# Side-chain swaps in a minibinder for a Streptomyces YD repeat protein

The target is a YD repeat-containing protein from Streptomyces sp. CG 926, possibly a single domain of it.

Target sequence: MGAVSRFEYTHFDLMTARTGPDGARHEFLHDHELRLTQVRSPHGLTWDYEYDAVGRLVSESDFDGRIVSYARDAAGRLTARTDAAG

Starting binder: GPPVSRVLEIEIDDDEFVRALENATPEEVEETIDAARRLIERAAREQGASPAMAMAALGYLIILARFAGPVPDDVEPADFMNGNRELPERRARR

Folding the sequences together gives this model.
């Protein structure tokens, strides 16, 4: 029997949780536009996502609080990915 | 919380996936992600899960891999999990 990961979804196929073979559980939170905003680790740490007014990803903060920012041009195309260290 | 409507169970080891991407060449990264995608998509078909459910599971794995190793800049895990507008077309093999 191999290691099984279990993924849970809402009625709209929006993933809400993943439970690993050892019972470790990650939770996924979404905003009113159904965009992923946060992943919560089993230890209470969070990975956070921030979007601009049109729904494009502009930053994320990992479980260690390290921030990555995304620069985009006027057409919305990704032009740069920058961590907090610069 | 929202009611749980569907469950997808996948025989996949998160740590093994992440380890396969550490120090991988770009070609090896592509191959590893493609293999995981096929495994997840097969599990989804067998269990009646939608393509969107499969993509979200893959997005989770890529989030973990990004914490530990090289993942291409144009692979944005949130796009998989937000019901990405379209999956990228598979490129013809060269």
């Amino acid at each position: 029997m191999g290691a099984v990961s279990r993924f849970e979804y809402t009625h709209f196929d929006l993933m809400t949780a993943r439970t690993g073979p050892d019972g470790a559980r990650h939770e996924f939170l979404h905003d009113h536009e159904l965009r992923l905003t946060q992943v919560r680790s089993p230890h209470g740490l969070t990975w956070d996502y921030e979007y601009d007014a049109v729904g494009r990803l502009v930053s994320e903060s990992d479980f260690d609080g390290r921030i990555v920012s995304y620069a985009r041009d006027a057409a919305g195309r990704l032009t740069a990915r920058t961590d907090a260290a610069g | 919380g929202p009611p749980v409507s569907r469950v997808l169970e996948i025989e996949i080891d998160d740590d093994e996936f992440v380890r396969a991407l550490e120090n991988a060449t770009p070609e090896e990264v592509e191959e590893t992600i493609d293999a995981a995608r096929r495994l997840i998509e097969r599990a989804a078909r067998e269990q009646g899960a939608s393509p969107a459910m499969a993509m979200a599971a893959l997005g989770y794995l890529i989030i973990l891999a990004r914490f530990a190793g090289p993942v291409p800049d144009d692979v944005e895990p949130a796009d998989f999990m937000n019901g990405n507008r379209e999956l990228p077309e598979r490129r013809a093999r060269r």

All structures and outcomes here are computed predictions about the interface, not measurements.

## 1. Y60F+I63F

After Y60F+I63F, predicted affinity for the target is higher. Both swaps sit in the binder's third helix. F60 gives up the tyrosine's hydrogen bond to target R18 but still lies against target F7, R18, H26 and F28. At binder position 63, isoleucine meets only target W47, whereas phenylalanine also reaches target V39 and F63. A broad ring plausibly covers this nonpolar patch better, though neither swap is tested alone. Both are carried forward.

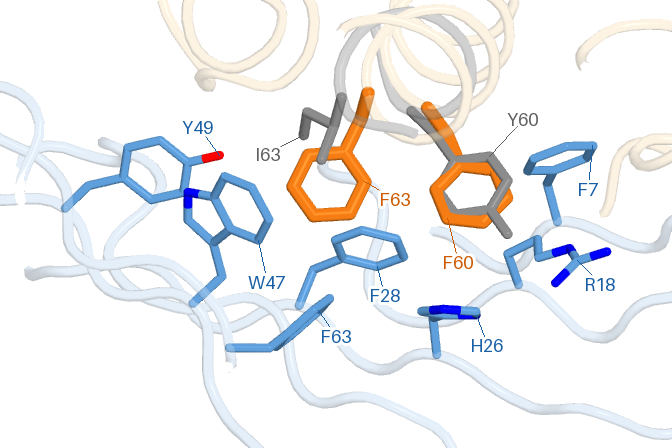
Y60F+I63F near target F7, R18, H26, F28, W47 and F63, with old side chains gray, new ones orange and target residues blue. The close-ups each come from a single predicted structure, whose polar contacts are dashed; the text goes by what most predictions agree on, which may be fewer bonds.

## 2. D13E+L64S

For D13E+L64S, computed binding is about level with the best design so far. The longer E13, in a binder loop, settles against target A3 and P21, while S64 in the third helix loses the leucine's faint contact with target H26. Binder I12 also loses its backbone hydrogen bond to target A3. The pair is not kept.

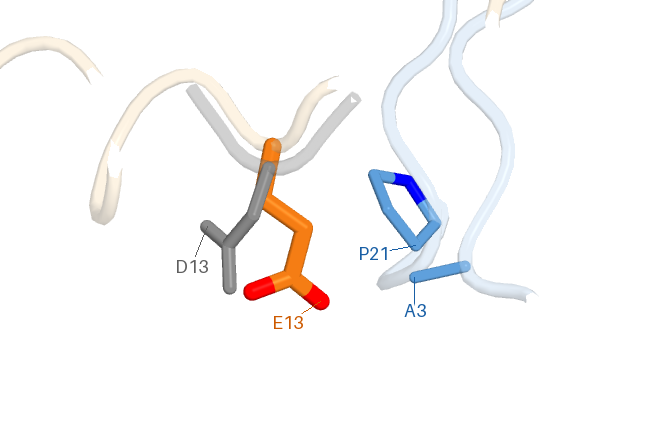
D13E beside target A3 and P21.

## 3. R6F+R91L

The model suggests that R6F+R91L leaves affinity about where it was. In the binder's strand, F6 retains the backbone hydrogen bond to target Y9 and adds packing against it. Loop position 91 has no lasting target contact with either side chain. Bonds gained by binder S5 come with bonds lost at binder M81 and G83, and the swaps are dropped.

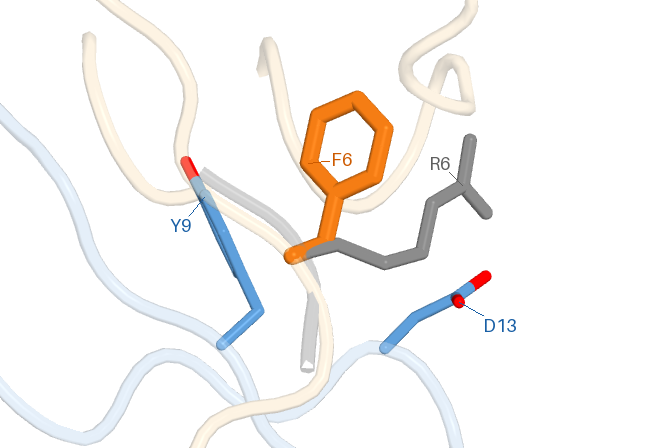
R6F with target Y9 and D13.

## 4. E9D+N82F

Carrying E9D+N82F, the modelled complex appears about as stable as the best design so far. The shorter D9 on the binder's strand keeps its salt bridge to target R6. In the fourth helix, F82 exchanges a hydrogen bond to the backbone of target L36 for packing on target L36 and Y49, perhaps an even trade. Neither swap is retained.

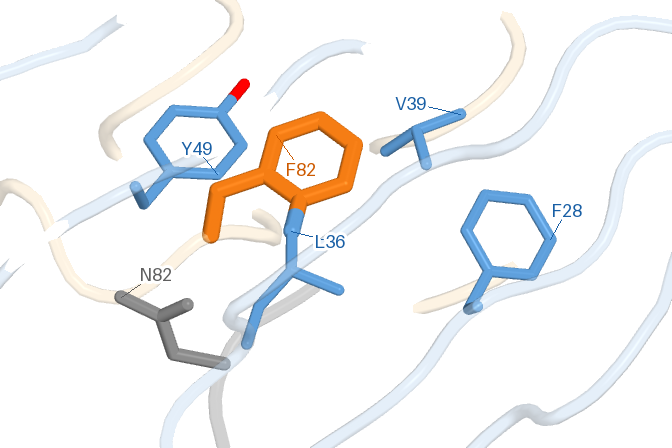
N82F near target L36 and Y49, with the old binder superposed on the new pose.

## 5. M53Y+F60M

Taken together, M53Y+F60M appears to disfavor predicted binding strongly. Y53, in the third helix, keeps the methionine's contacts with target Y9 and D13 and adds a hydrogen bond to the latter. M60 leaves target F7 for target M15, which binder M81 no longer touches. A flexible chain may fill this aromatic site less well than a ring, but the bulkier Y53 could also contribute. The mutant is discarded.

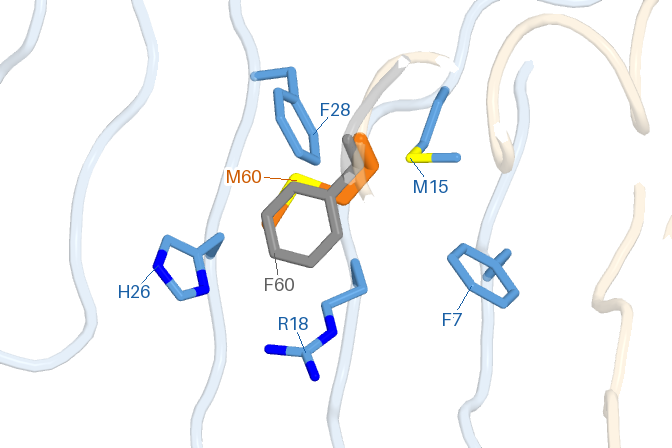
F60M among target F7, M15, R18, H26 and F28.

## 6. E9H+I12V

After E9H+I12V, predicted affinity is essentially the same. Binder H9 still rests on target V4 and R6 but forms no salt bridge, suggesting that this charge pair is dispensable. V12, in the loop after the strand, preserves the isoleucine's main-chain hydrogen bonds to target A3 and S5. The best design so far stands.

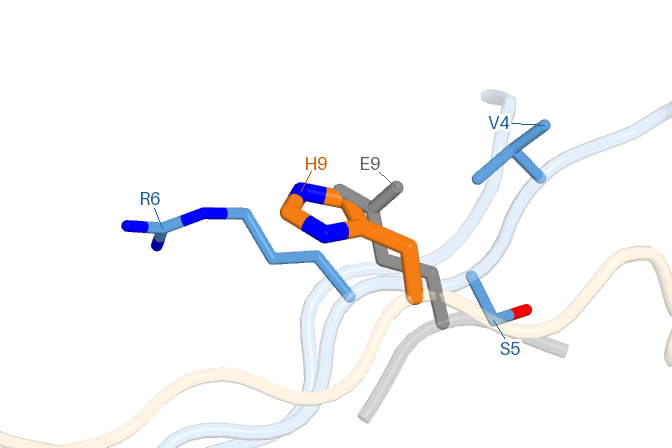
E9H beside target V4, S5 and R6.

## 7. R6Q+R91V

The R6Q+R91V mutant roughly matches the best design so far in computed binding. Binder Q6 makes the same backbone hydrogen bond to target Y9 as arginine, and V91 stays clear of the target. Strand pairing uses main-chain atoms, which may explain why such different side chains serve at position 6. The swaps are left behind.

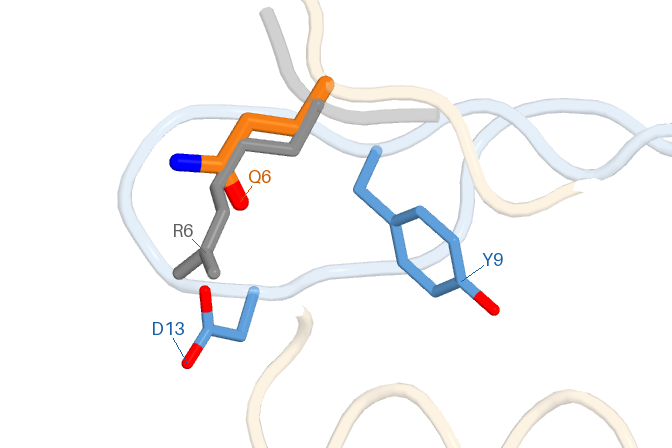
R6Q with target Y9 and D13.

## 8. A57V+R85T

According to the model, A57V+R85T leaves affinity nearly unchanged. In the third helix, V57 keeps the alanine's contact with target F7 and extends to target M15. Binder F60, however, loses its own contact with target F7, so the added bulk may only redistribute packing. Loop position 85 has no regular target partner before or after. The pair is not adopted.

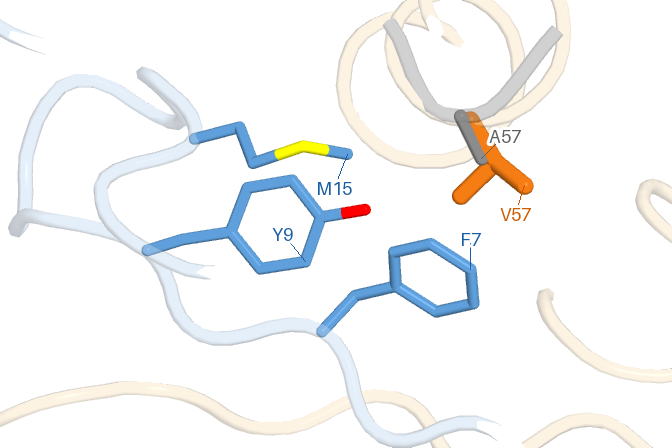
A57V near target F7, Y9 and M15.

## 9. R6F+I10K

With R6F+I10K, the predicted complex appears far less stable than the best design so far. Binder I10 pairs with the backbone of target S5 and packs on target F7, but K10 only grazes them. The binder shifts, and its backbone bonds from positions 6 and 12 disappear too. Since R6F is tolerated in mutant 3, the likelier cause is lysine, whose charge suits a nonpolar contact poorly. The mutant is set aside.

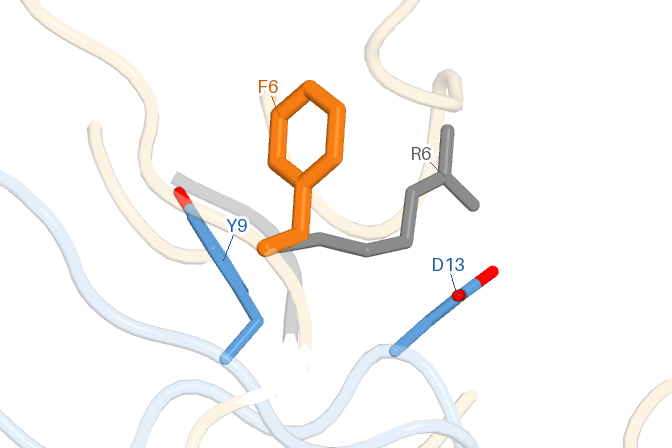
R6F next to target Y9 and D13.

## 10. I10Q+N82R

As a pair, I10Q+N82R appears to disfavor computed binding heavily. The model cannot place this mutant reliably, so its contacts cannot be read. Q10 puts a polar group where isoleucine covers target F7, and R82 puts a positive charge where asparagine touches target R35. Either could be responsible, and neither is kept.

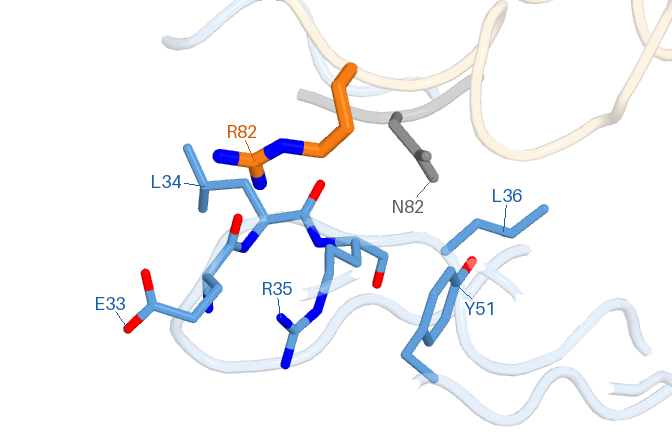
N82R near target L34, R35, L36 and Y51, with the mutant superposed on the earlier design's pose.

## 11. M53A+F63L

After M53A+F63L, predicted affinity is lower. Binder A53 still touches target Y9 but loses its backbone hydrogen bond there and its packing on target D13. Binder L63 holds target W47 and F63 but no longer reaches target V39. Both side chains shrink, so reduced coverage is a plausible cause, with the share of each unknown. The best design so far is unchanged.

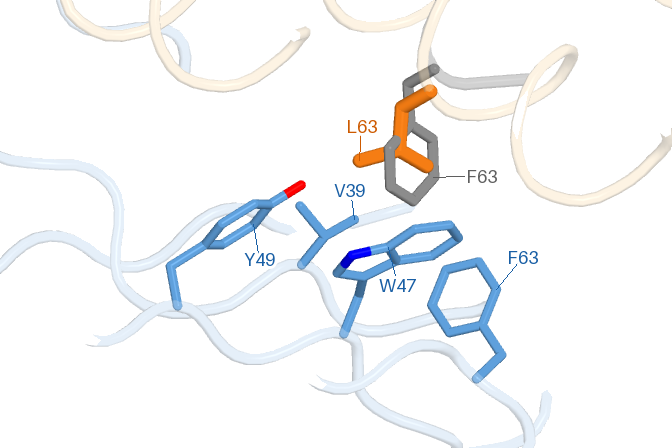
F63L facing target V39, W47, Y49 and F63.

## 12. L8M+M53P

Computed binding for L8M+M53P shows a loss relative to the best design so far. On the binder's strand, M8 stays paired with target F7 but lacks the leucine's packing on target Y9. P53 touches target Y9 and D13 without the backbone hydrogen bond to Y9. Proline has no amide hydrogen to donate and can strain a helix, so either swap may matter. Both are dropped.

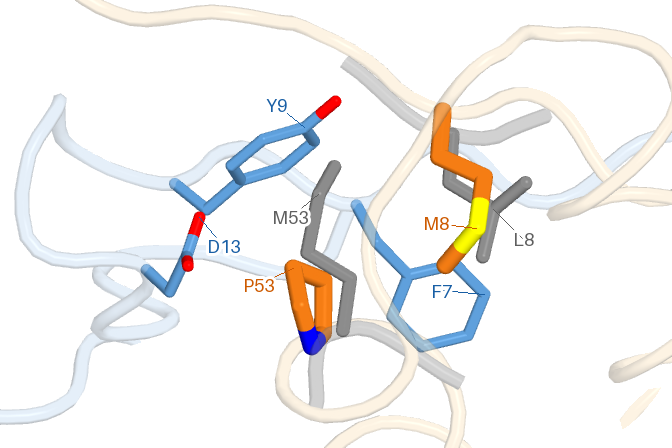
L8M+M53P with target F7, Y9 and D13.

## 13. S5H+N82F

The model suggests that S5H+N82F leaves affinity much as it was. Just before the binder's strand, serine only brushes target Y9, whereas H5 pairs with its backbone, packs on target T10 and H11, and hydrogen-bonds to H11. F82 touches target R35 and L36 but loses the asparagine's hydrogen bond, and backbone bonds from binder M81 and G83 also go. Gains and losses may cancel, and the pair is not retained.

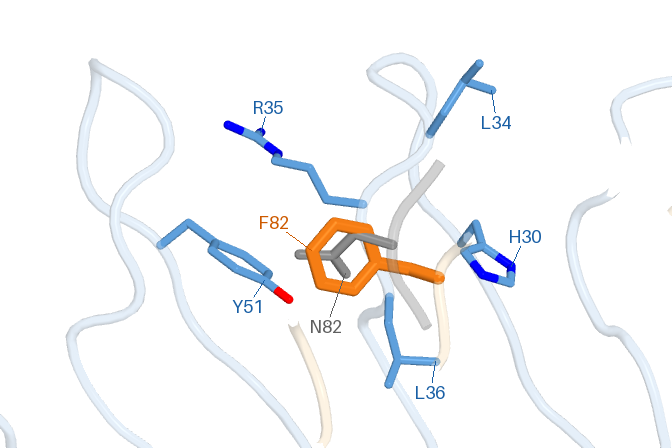
N82F near target H30, L34, R35 and L36.

## 14. S50G+A78E

Carrying S50G+A78E, the modelled complex appears about as stable as before. G50, in a binder loop, loses the serine's hydrogen bond to target D13. E78, in the fourth helix, still packs on target Y49 but brings a negative charge near target E60. A similar repulsion between binder E76 and target E60 disappears, possibly compensating. Neither swap goes forward.

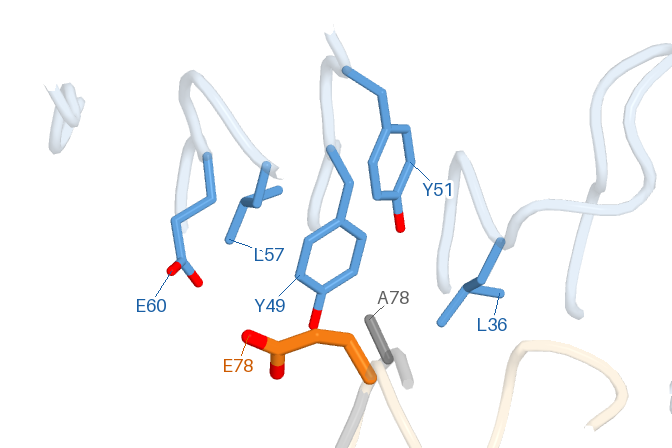
A78E near target Y49 and E60.

## 15. I10L+R85M

In combination, I10L+R85M appears neutral for predicted binding. Binder L10 keeps both the backbone pairing with target S5 and the packing on target F7, while M85 finds no stable partner. Set beside lysine and glutamine, leucine suggests that position 10 needs nonpolar bulk more than one exact shape. The best design so far stays.

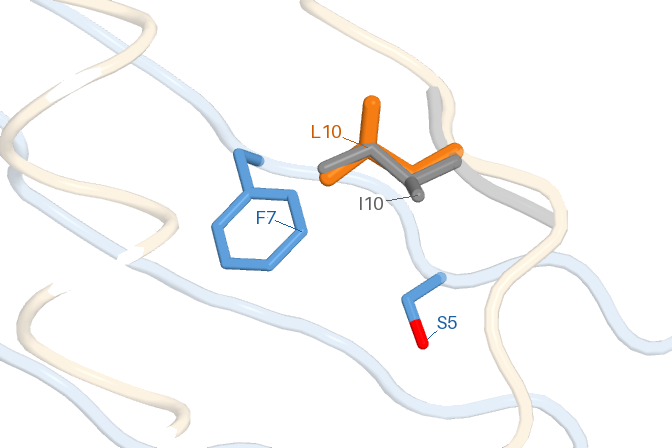
I10L against target S5 and F7.

## 16. F60R+D73P

After F60R+D73P, predicted affinity is much lower. Binder R60 touches target F7, M15 and F28 but loses target R18 and H26. Loop position 73, previously free of the target, now packs on target R81. A positive charge near target R18 is a plausible liability, and both replacements of the ring at 60 accompany large losses, though the proline's effect is not separated. The mutant is discarded.

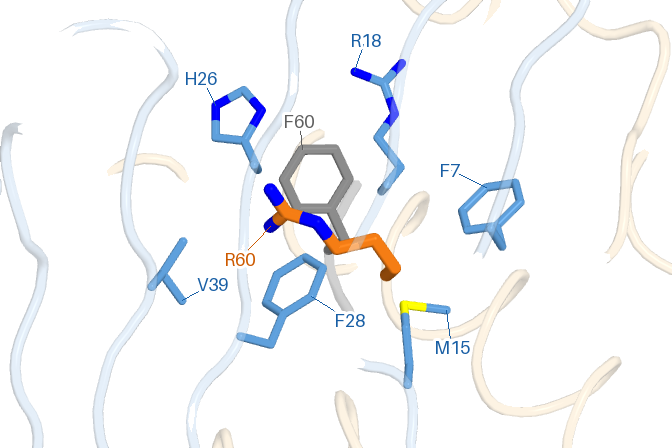
F60R among target F7, M15, R18, H26 and F28.

## 17. A56R+F67V

For A56R+F67V, computed binding shows a gain over the best design so far. Both swaps lie in the third helix. Where alanine meets only target M15, R56 stretches along target D13, L14 and M15 and hydrogen-bonds to the D13 backbone. Arginine seems suited to this loop, offering a long stem for packing and a tip that donates hydrogen bonds. The smaller V67 keeps target W47 and adds target F63. The credit cannot be divided, and both swaps are carried forward.

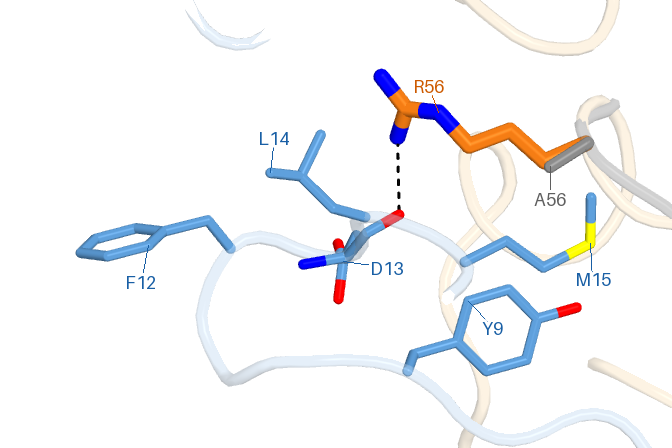
A56R alongside target D13, L14 and M15.

## 18. A52R+E76N

The model puts the affinity of A52R+E76N about level with the new best design so far. In the third helix, R52 makes only the same glancing contact with target D13 as alanine. N76, in a binder loop, removes a negative charge near target E60 and hydrogen-bonds to target Y70, while binder D73 gains a salt bridge to target R81. The contacts do not explain why this brings no gain. The pair is not kept.

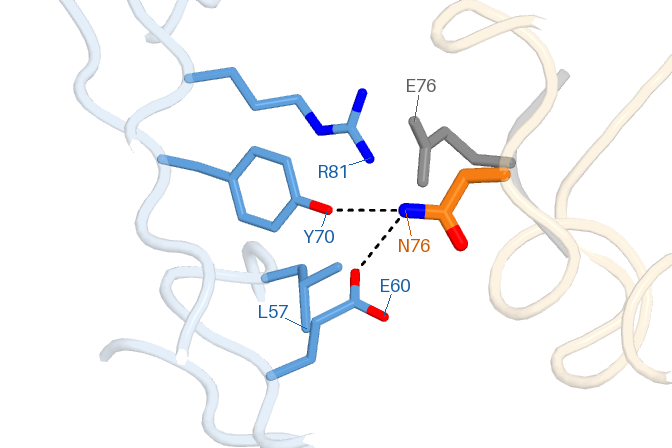
E76N near target E60, Y70 and R81.

## 19. V4F+F63D

With V4F+F63D, the predicted complex appears less stable than the best design so far. F4, near the binder's N-terminus, only skims the target, much like valine. Binder D63 loses all the ring's packing on target V39, W47 and F63. The pose shifts, taking binder V67 off target W47 and binder R56 off target M15. A short, charged side chain facing a nonpolar patch is the likelier cause, though it is not isolated. The mutant is dropped.

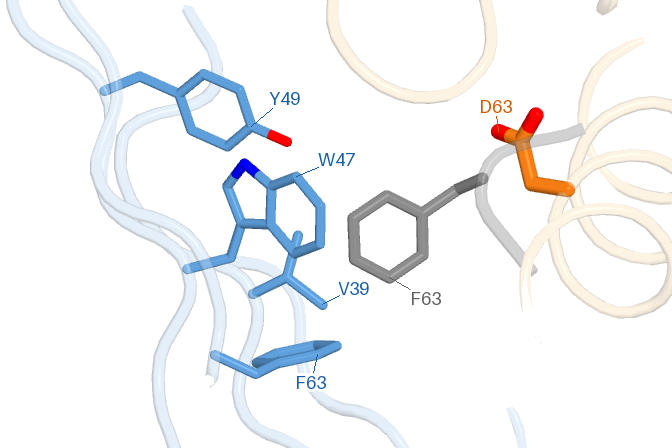
F63D opposite target V39, W47, Y49 and F63.

## The resulting design

The best design overall is mutant 17, which carries A56R+Y60F+I63F+F67V relative to the start. It is predicted to bind better than the starting binder, and its interface is modelled with confidence.

Final binder: GPPVSRVLEIEIDDDEFVRALENATPEEVEETIDAARRLIERAAREQGASPAMAMRALGFLIFLARVAGPVPDDVEPADFMNGNRELPERRARR

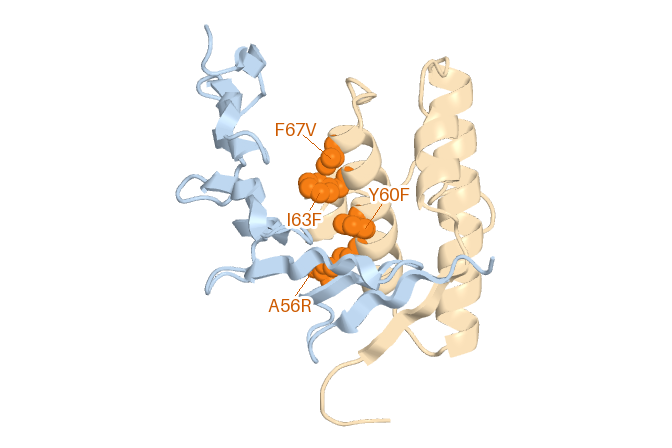
The whole final complex, with the target pale blue, the binder pale orange and side chains that differ from the start as orange spheres.

## What this target wants from a binder

The predictions favor a binder strand that pairs, through positions 6, 8, 10 and 12, with the backbone of target Y9, F7, S5 and A3. Binder positions 6 and 9 tolerate varied side chains, but position 10 does best with isoleucine or leucine against target F7.

They also favor close packing along the third helix, where all the retained swaps lie. Binder position 60 suits an aromatic ring among target F7, R18, H26 and F28, and position 63 suits phenylalanine over target V39, W47 and F63. Methionine is the best supported choice at binder position 53, beside target Y9 and D13. Arginine at 56, along the target's D13 to M15 loop, is favored together with valine at 67, next to target W47.

The predictions argue against charged or polar side chains at binder position 10, giving up the ring at 60, and a smaller or acidic residue at 63. Extra contacts at binder positions 5, 13 and 76 bring no clear computed gain. Every swap here is tested in a pair, so these preferences remain inferences, firmest where several mutants agree.